Mutations in a minibinder against an Oikopleura dioica lipocalin domain protein

The target was a lipocalin/cytosolic fatty-acid binding domain-containing protein from Oikopleura dioica.

Target sequence: MVPKEIQNLAATWKQTGQENIDKQLEAAGLGWAKRKIAVNLSTTVTFSFPDDDTFYVDFVTKVMSKKEKFSISKVTKHKNFLDEDVESELFVEDGHLVMVTKGGSPGEIRTVRIVEGDKLTIKTTVVKKNVTGIRTFERQK

Starting binder, the first reference: QDVEDESEAIVLLLAKVEEISKNSKKNDFDDYDSFEDVLQKIVKKSGDKELKKALKEIFPAVMYFAA

Predicted structure:
């Protein structure tokens, strides 16, 4: 059974704001031009739990899509944004879904997903540099 | 400090994104162009092979950190 505290994450979320993303991306090793592109664009993401152990992160547009699959109970082996082998672990902390990703050149990345009604806040921290970027979203429909 | 050289294609993409977004950076993030809208605009310009390559290069980073 997917923990009750995180079931409300399952929705489509449209970005409404951001804070400190340039510095967070710099800490993660993204080059200056890519950072400038990223901070000028908003995103829409869909989260879902198709079964008791699966968390999907979906980015679907008319021209490109990416779907990431994570196990809730087990470490997931996947590729990060630099095509490096990484491992991600999910857990619930203080009623929020936390993801910790290890193994890539940025070091440990910690992502906290906080739902409050129709608002979602995602805090992504590059742990070794202690830099946190914040994105906010609104539940669609 | 951790600046690295970007490919020519990524620099061209940045110029295009800034051109598209120039009037949307006021006080309201809702005025930002969506990644989806920028993708559609670039894909519709059939002669922009280098811009398509740059989008594929940046797409993982945008997706990885957006969620």
């Amino acid at each position: 059974m997917v923990p009750k505290e995180i079931q409300n994450l399952a929705a489509t979320w449209k970005q409404t704001g951001q804070e400190n993303i340039d510095k967070q991306l710099e800490a993660a090793g993204l080059g200056w031009a890519k950072r400038k592109i990223a901070v000028n664009l908003s995103t829409t993401v869909t989260f879902s739990f198709p079964d008791d152990d699966t968390f999907y992160v979906d980015f679907v547009t008319k021209v490109m899509s990416k779907k990431e699959k994570f196990s809730i109970s087990k470490v997931t082996k996947h590729k990060n944004f630099l095509d490096e082998d990484v491992e991600s672990e999910l857990f619930v902390e203080d009623g929020h879904l936390v993801m910790v990703t290890k193994g890539g050149s940025p070091g440990e990345i910690r992502t906290v997903r906080i739902v409050e009604g129709d608002k979602l806040t995602i805090k992504t921290t590059v742990v070794k540099k202690n830099v946190t970027g914040i994105r906010t979203f609104e539940r669609q429909k | 400090q951790d600046v690295e050289d970007e490919s020519e294609a990524i620099v061209l993409l940045l110029a295009k994104v800034e051109e598209i977004s120039k009037n949307s950076k006021k006080n309201d993030f809702d005025d930002y162009d969506s990644f989806e809208d920028v993708l559609q605009k670039i894909v519709k310009k059939s002669g922009d092979k280098e811009l398509k390559k740059a989008l594929k290069e940046i797409f993982p980073a945008v997706m990885y950190f957006a969620a």

Structures and binding changes alike were computed predictions, not laboratory measurements.

In trial 1, the binder was altered by Tyr32 to His, Lys56 to Leu and Tyr64 to Met. Its predicted grip loosened. The original side chains had rested against target Asn40, Met64 and the Asn80/Phe81 pair, respectively. The variant could not be placed reliably, and no single mutation could be blamed.

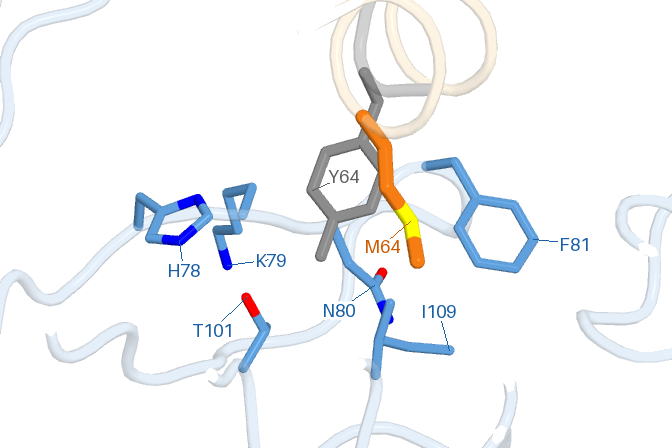
Binder Tyr64 to Met, with the old side chain gray, the new one orange and target residues, including Asn80 and Phe81, blue. The close-ups each come from a single predicted structure, whose polar contacts are dashed; the description keeps to bonds found in a majority of the models.

Trial 2 changed binder Phe35 to Ile. What followed was impaired binding in the prediction. Both side chains, in helix 2, lay against target Leu41, but the backbone hydrogen bond to target Ser42 disappeared, as did binder Val38's contact with that leucine. The aromatic ring may have seated this helix better.

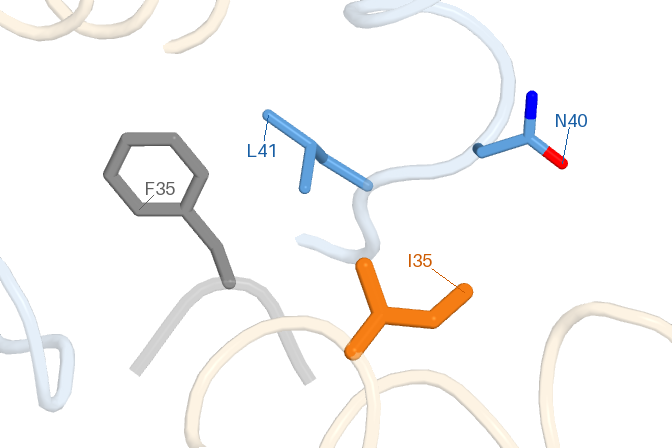
Phe35 to Ile beside target Asn40 and Leu41, with the old binder laid onto the new pose.

Predicted affinity following Val11 to Tyr, Phe35 to Leu and Leu39 to Ala, in trial 3, decreased sharply. No dependable pose emerged. Binder Val11 had only grazed target Trp32, whereas Leu39 had covered target Thr61, Val63 and Met64. Stripping hydrophobic surface from helix 2 was a plausible cause.

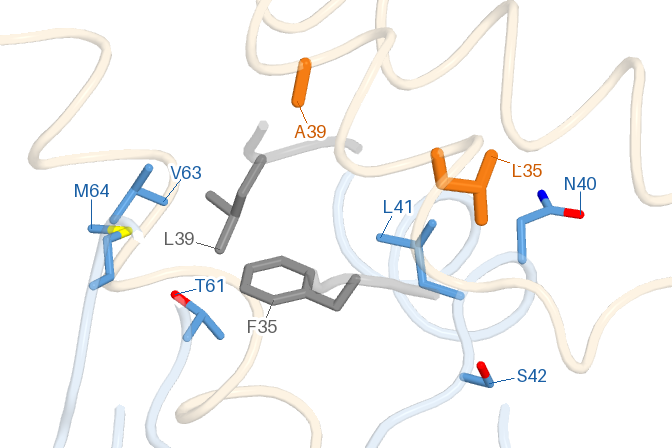
Phe35 to Leu and Leu39 to Ala, overlaid on the reference pose near target Leu41, Val63 and Met64.

It seemed that Val38 to Tyr, Phe59 to Leu and Ala66 to Met, in trial 4, left predicted affinity far lower. Binder Val38 had touched target Leu41, binder Phe59 the target's Met64 through Lys66, and binder Ala66 the target's Thr43 and Phe59. The two enlarged side chains may have crowded the interface, but the pose was too uncertain to tell.

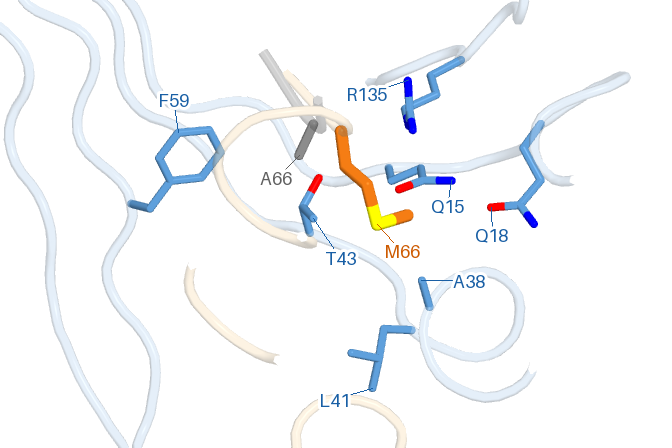
Ala66 to Met among target Thr43, Phe59 and Arg135.

Trial 5 altered the binder by Val3 to Ser, Lys56 to Asp and Ala66 to Gly, and its modelled grip weakened. Ser3 kept little of valine's contact with target Trp32, and Asp56 let go of target Met64. Gly66 traded packing against target Thr43 and Phe59 for a backbone hydrogen bond to Thr43. Each mutation shed nonpolar contact, which probably outweighed the gains.

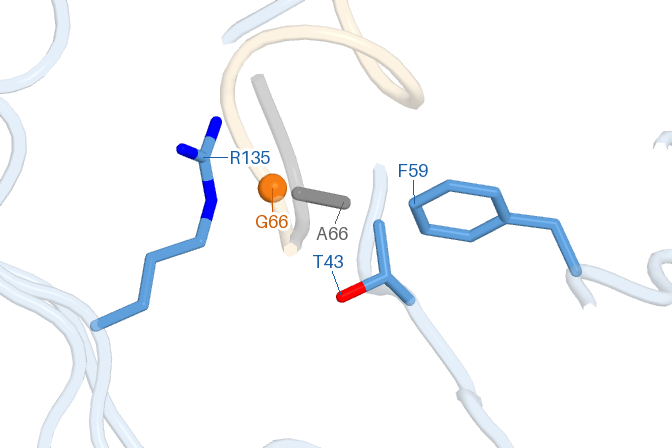
Ala66 to Gly with target Thr43, Phe59 and Arg135.

Trial 6 brought Leu14 to Phe, Asp33 to Ser and Met63 to Phe, and computed binding suffered. Binder Leu14 had nestled among target Trp32, Ala33, Lys36 and Ile37, Asp33 had made a backbone hydrogen bond to target Ser42, and Met63 had met target Phe59 and Lys66. Rigid rings might fit these sites less readily, though no trustworthy pose showed it.

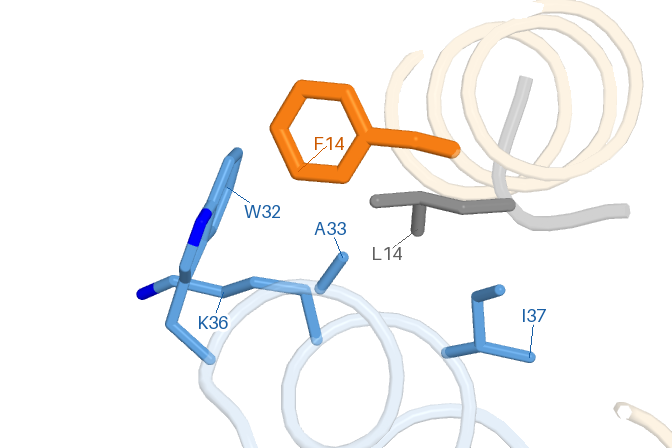
Leu14 to Phe against target Trp32, Ala33, Lys36 and Ile37.

Expected affinity after Ile10 to Met, Phe29 to Pro and Met63 to Ile, in trial 7, was roughly maintained, and the reference stood. Binder residue 10 exchanged target Ala33 for Ile37 while keeping Lys34, and Ile63 retained methionine's partners. Pro29 abandoned target Gln15 through Gln18 and Ser42, suggesting that this loop contact was dispensable or compensated elsewhere.

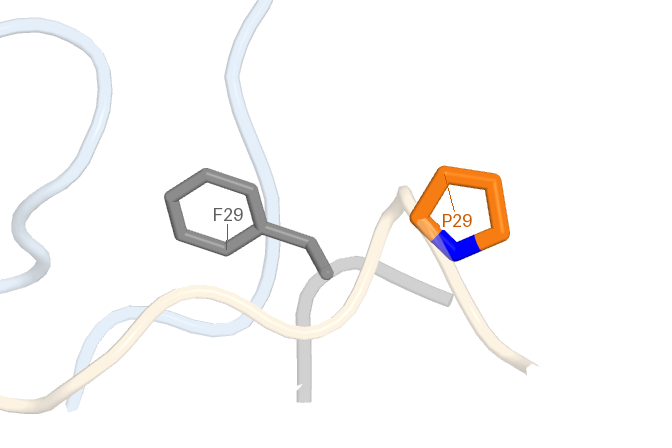
Phe29 to Pro, with the old binder laid onto the new pose and no target residue near enough to draw.

In trial 8, Ile10 to Leu, Leu39 to Ser and Ala67 to Trp appeared to leave predicted affinity much lower. The binder found no convincing placement. Serine put a polar group where leucine had covered target Val63 and Met64, and tryptophan may have overfilled the terminal alanine's site by target Phe47 and Phe59.

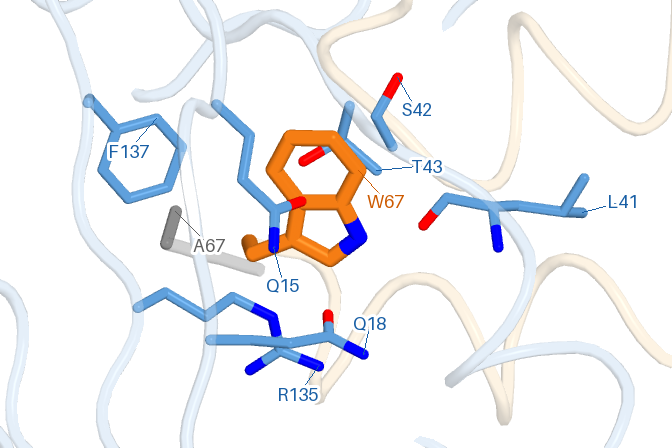
Ala67 to Trp, overlaid on the reference pose near target Thr43, Arg135 and Phe137.

Trial 9 altered only Glu36 to Gln, and the predicted grip slackened. This helix 2 glutamate had leaned on target Thr61. Removing its charge while keeping its size left the pose uncertain, which that contact did not explain.

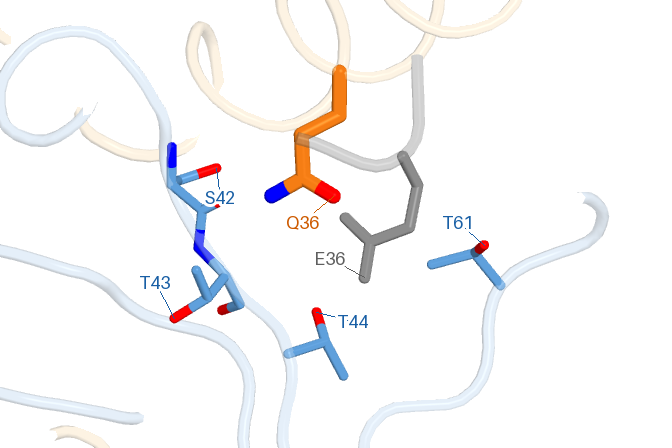
Glu36 to Gln, overlaid on the reference pose near target Ser42 and Thr61.

Trial 10 changed Glu6 to Leu, Asp33 to Gly and Tyr64 to Pro. A large predicted impairment followed, without a reliable pose. Leucine could not reproduce glutamate's hydrogen bonds to the backbone of target Gly31 and Trp32. Glycine may have loosened helix 2, while proline removed the ring facing target Phe81 and probably disturbed helix 3.

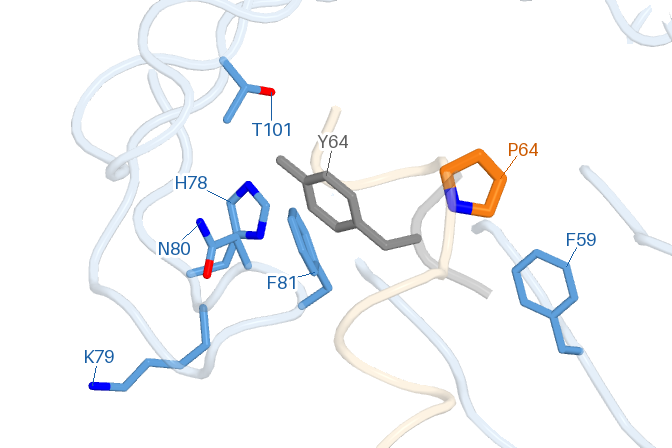
Tyr64 to Pro, overlaid on the reference pose near target Asn80 and Phe81.

Predicted affinity following Glu6 to Asp, Pro60 to Arg and Ala66 to Ser, in trial 11, increased, and this variant became the reference. The shorter Asp6 hydrogen-bonded to the backbone of target Trp32, Ala33 and Lys34, plausibly capping the start of that helix, where exposed amides welcome a carboxylate. Arg60 only brushed target Met64 and proline's former partner Phe81, while residue 66 moved from target Thr43 and Phe59 to Arg135. The whole pose shifted: binder Glu4 gained a salt bridge to target Lys34, and binder Phe29 left target Gln15 through Gly17. No mutation could take the credit alone.

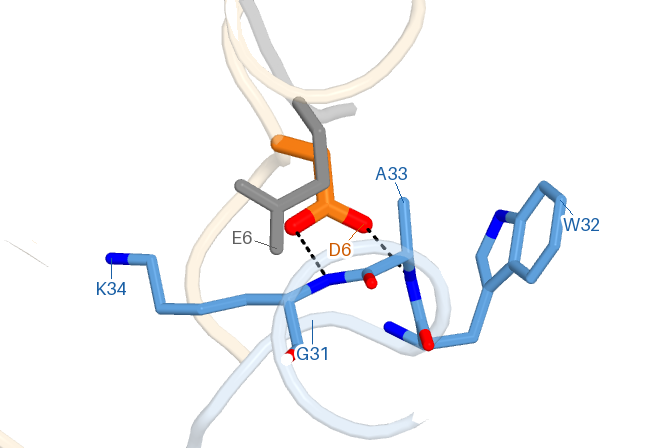
Glu6 to Asp beside target Gly31, Trp32, Ala33 and Lys34.

It seemed that Gln40 to Ala, in trial 12, left computed affinity below the new reference. In helix 2, glutamine had packed against target Lys62 and hydrogen-bonded to its backbone. Alanine scarcely reached that loop, so the missing polar anchor was a likely cause.

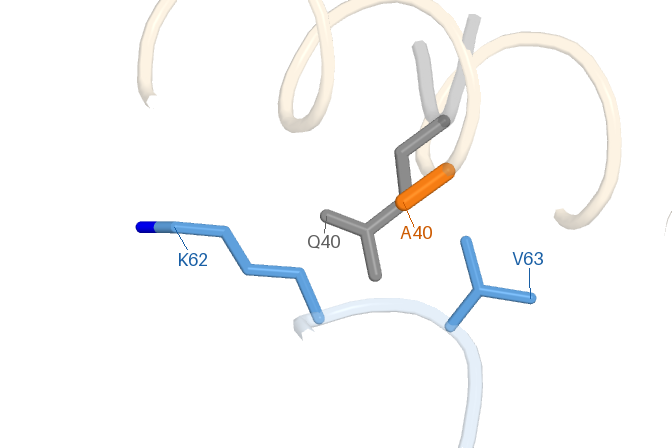
Gln40 to Ala beside target Lys62 and Val63.

In trial 13, the binder was altered by Ile10 to Trp, Leu14 to Trp and Ala67 to Tyr, loosening its predicted grip. Trp10 added target Ile37, but Trp14 lost target Trp32 and Ala33. Tyr67 left target Phe47 for Val57, Glu68 and Phe70, hydrogen-bonding to the glutamate. Binder Glu4 also lost its salt bridge, so the added bulk may have unseated more useful interactions.

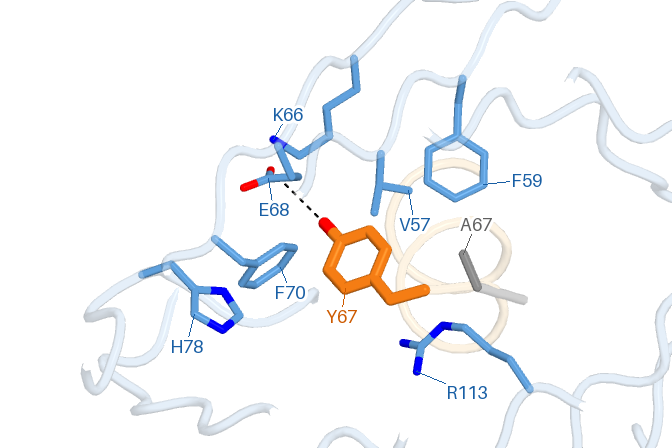
Ala67 to Tyr among target Val57, Phe59, Glu68 and Phe70.

Trial 14 changed Leu14 to Phe, Met63 to Phe and Ala67 to Gln. The result was poorer modelled binding. Phe14 lost target Ala33, Phe63 exchanged target Thr61 and Met64 for Lys66, and Gln67 exchanged target Phe47 for Met99. The rings perhaps fitted less closely, and the amide may have been ill suited to its nonpolar neighbours.

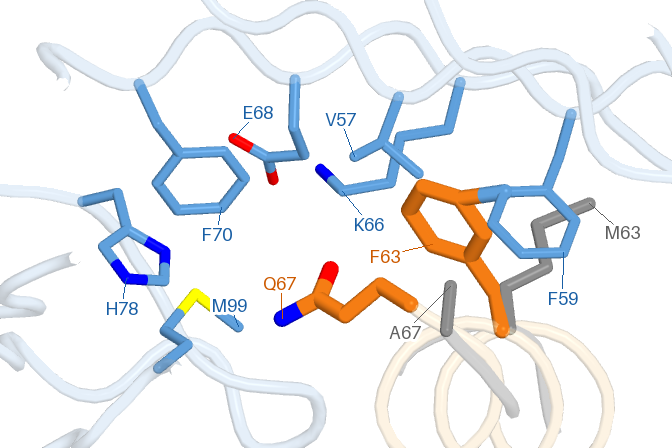
Ala67 to Gln and Met63 to Phe near target Phe59, Lys66 and Met99.

Predicted affinity following binder Phe59 to Met, in trial 15, rose, and the mutation joined the reference. This helix 3 side chain kept target Leu41, Thr61 and Met64 while releasing Val63. Meanwhile, binder Tyr32 gained hydrogen bonds to target Gln15 and Gln18. A flexible, unbranched chain may have let the binder settle better; leucine had been tried here only alongside other mutations.

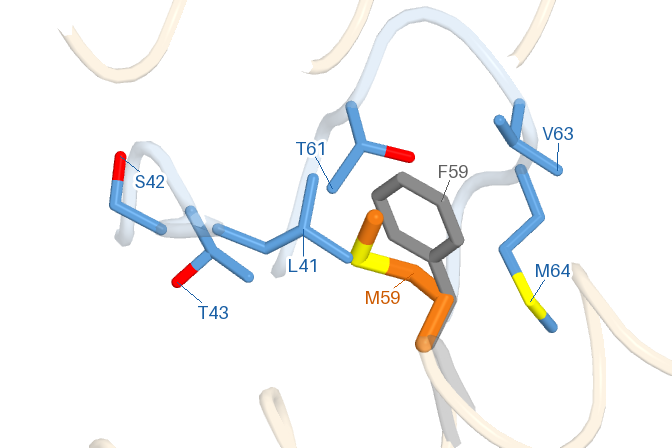
Binder Phe59 to Met among target Leu41, Thr61, Val63 and Met64.

In trial 16, Glu4 to Ala, Glu18 to Gln and Tyr32 to His appeared to leave expected affinity lower. Ala4 kept its backbone hydrogen bond to target Gly29 but lost the salt bridge to target Lys34. His32 held none of tyrosine's contacts with target Gln15, Gln18 and Asn40 through Ser42. These losses probably mattered more than binder Glu18's faint touch on target Lys36.

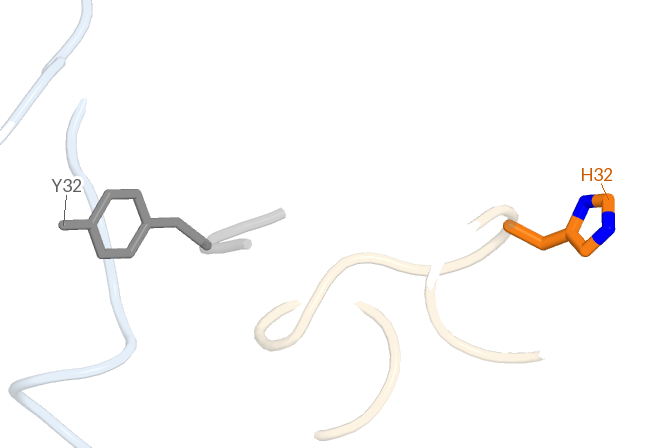
Tyr32 to His, with the old binder laid onto the new pose and no target residue near enough to draw.

Trial 17 altered the binder by Asp37 to Ser, Ala61 to Val and Ala67 to Ser. Its predicted grip stayed about as it was, and the reference was retained. Ser37 gave up a salt bridge to target Lys62, Val61 added target Leu25 and Leu30, and Ser67 lost target Phe47 but kept its backbone hydrogen bond to target Arg113. Gains and losses may have cancelled.

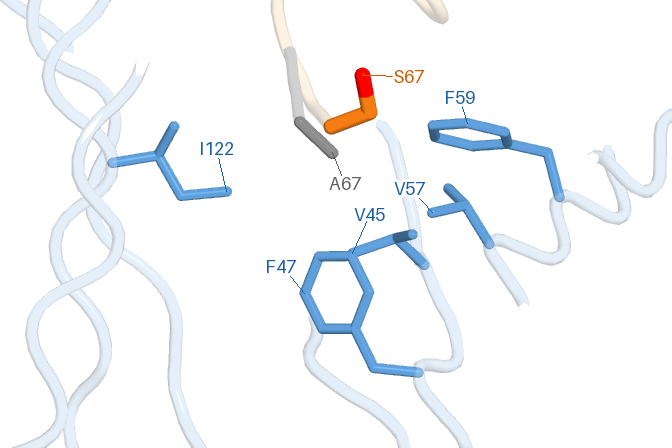
Ala67 to Ser among target Val45, Phe47 and Phe59.

The best design came from trial 15 and was predicted to bind far better than the start. It carried Glu6 to Asp, Phe59 to Met, Pro60 to Arg and Ala66 to Ser.

Final sequence: QDVEDDSEAIVLLLAKVEEISKNSKKNDFDDYDSFEDVLQKIVKKSGDKELKKALKEIMRAVMYFSA

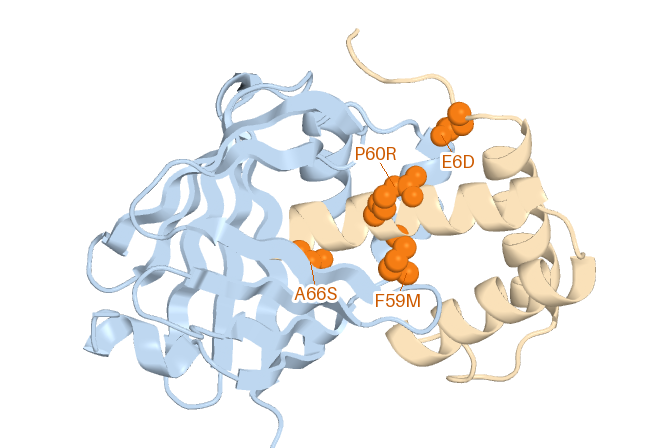
The final complex, with the target pale blue, the binder pale orange and the mutated side chains as orange spheres.

For this target, the predictions favored an acidic N-terminal loop, with binder Glu4 pairing with target Lys34 and binder Asp6 capping the helix at target Trp32. Aliphatic side chains at binder positions 10 and 14 covered that helix's flank. In binder helix 2, single mutations supported keeping aromatic Phe35, acidic Glu36 and hydrogen-bonding Gln40, while combined mutations pointed less firmly to Tyr32 and hydrophobic Leu39.

At the binder's C-terminal end, the predictions favored methionine at 59, a nonaromatic hydrophobic residue at 63, and small residues at 66 and 67 near target Arg135 and Arg113. Binder Tyr64 and the untested Phe65 supplied rings against target Phe81. Best avoided were rings at binder positions 14 and 63, bulk at 66 and 67, a shortened side chain at 39 and loss of either tyrosine at 32 or 64, although all these cautions came from mutations made in combination.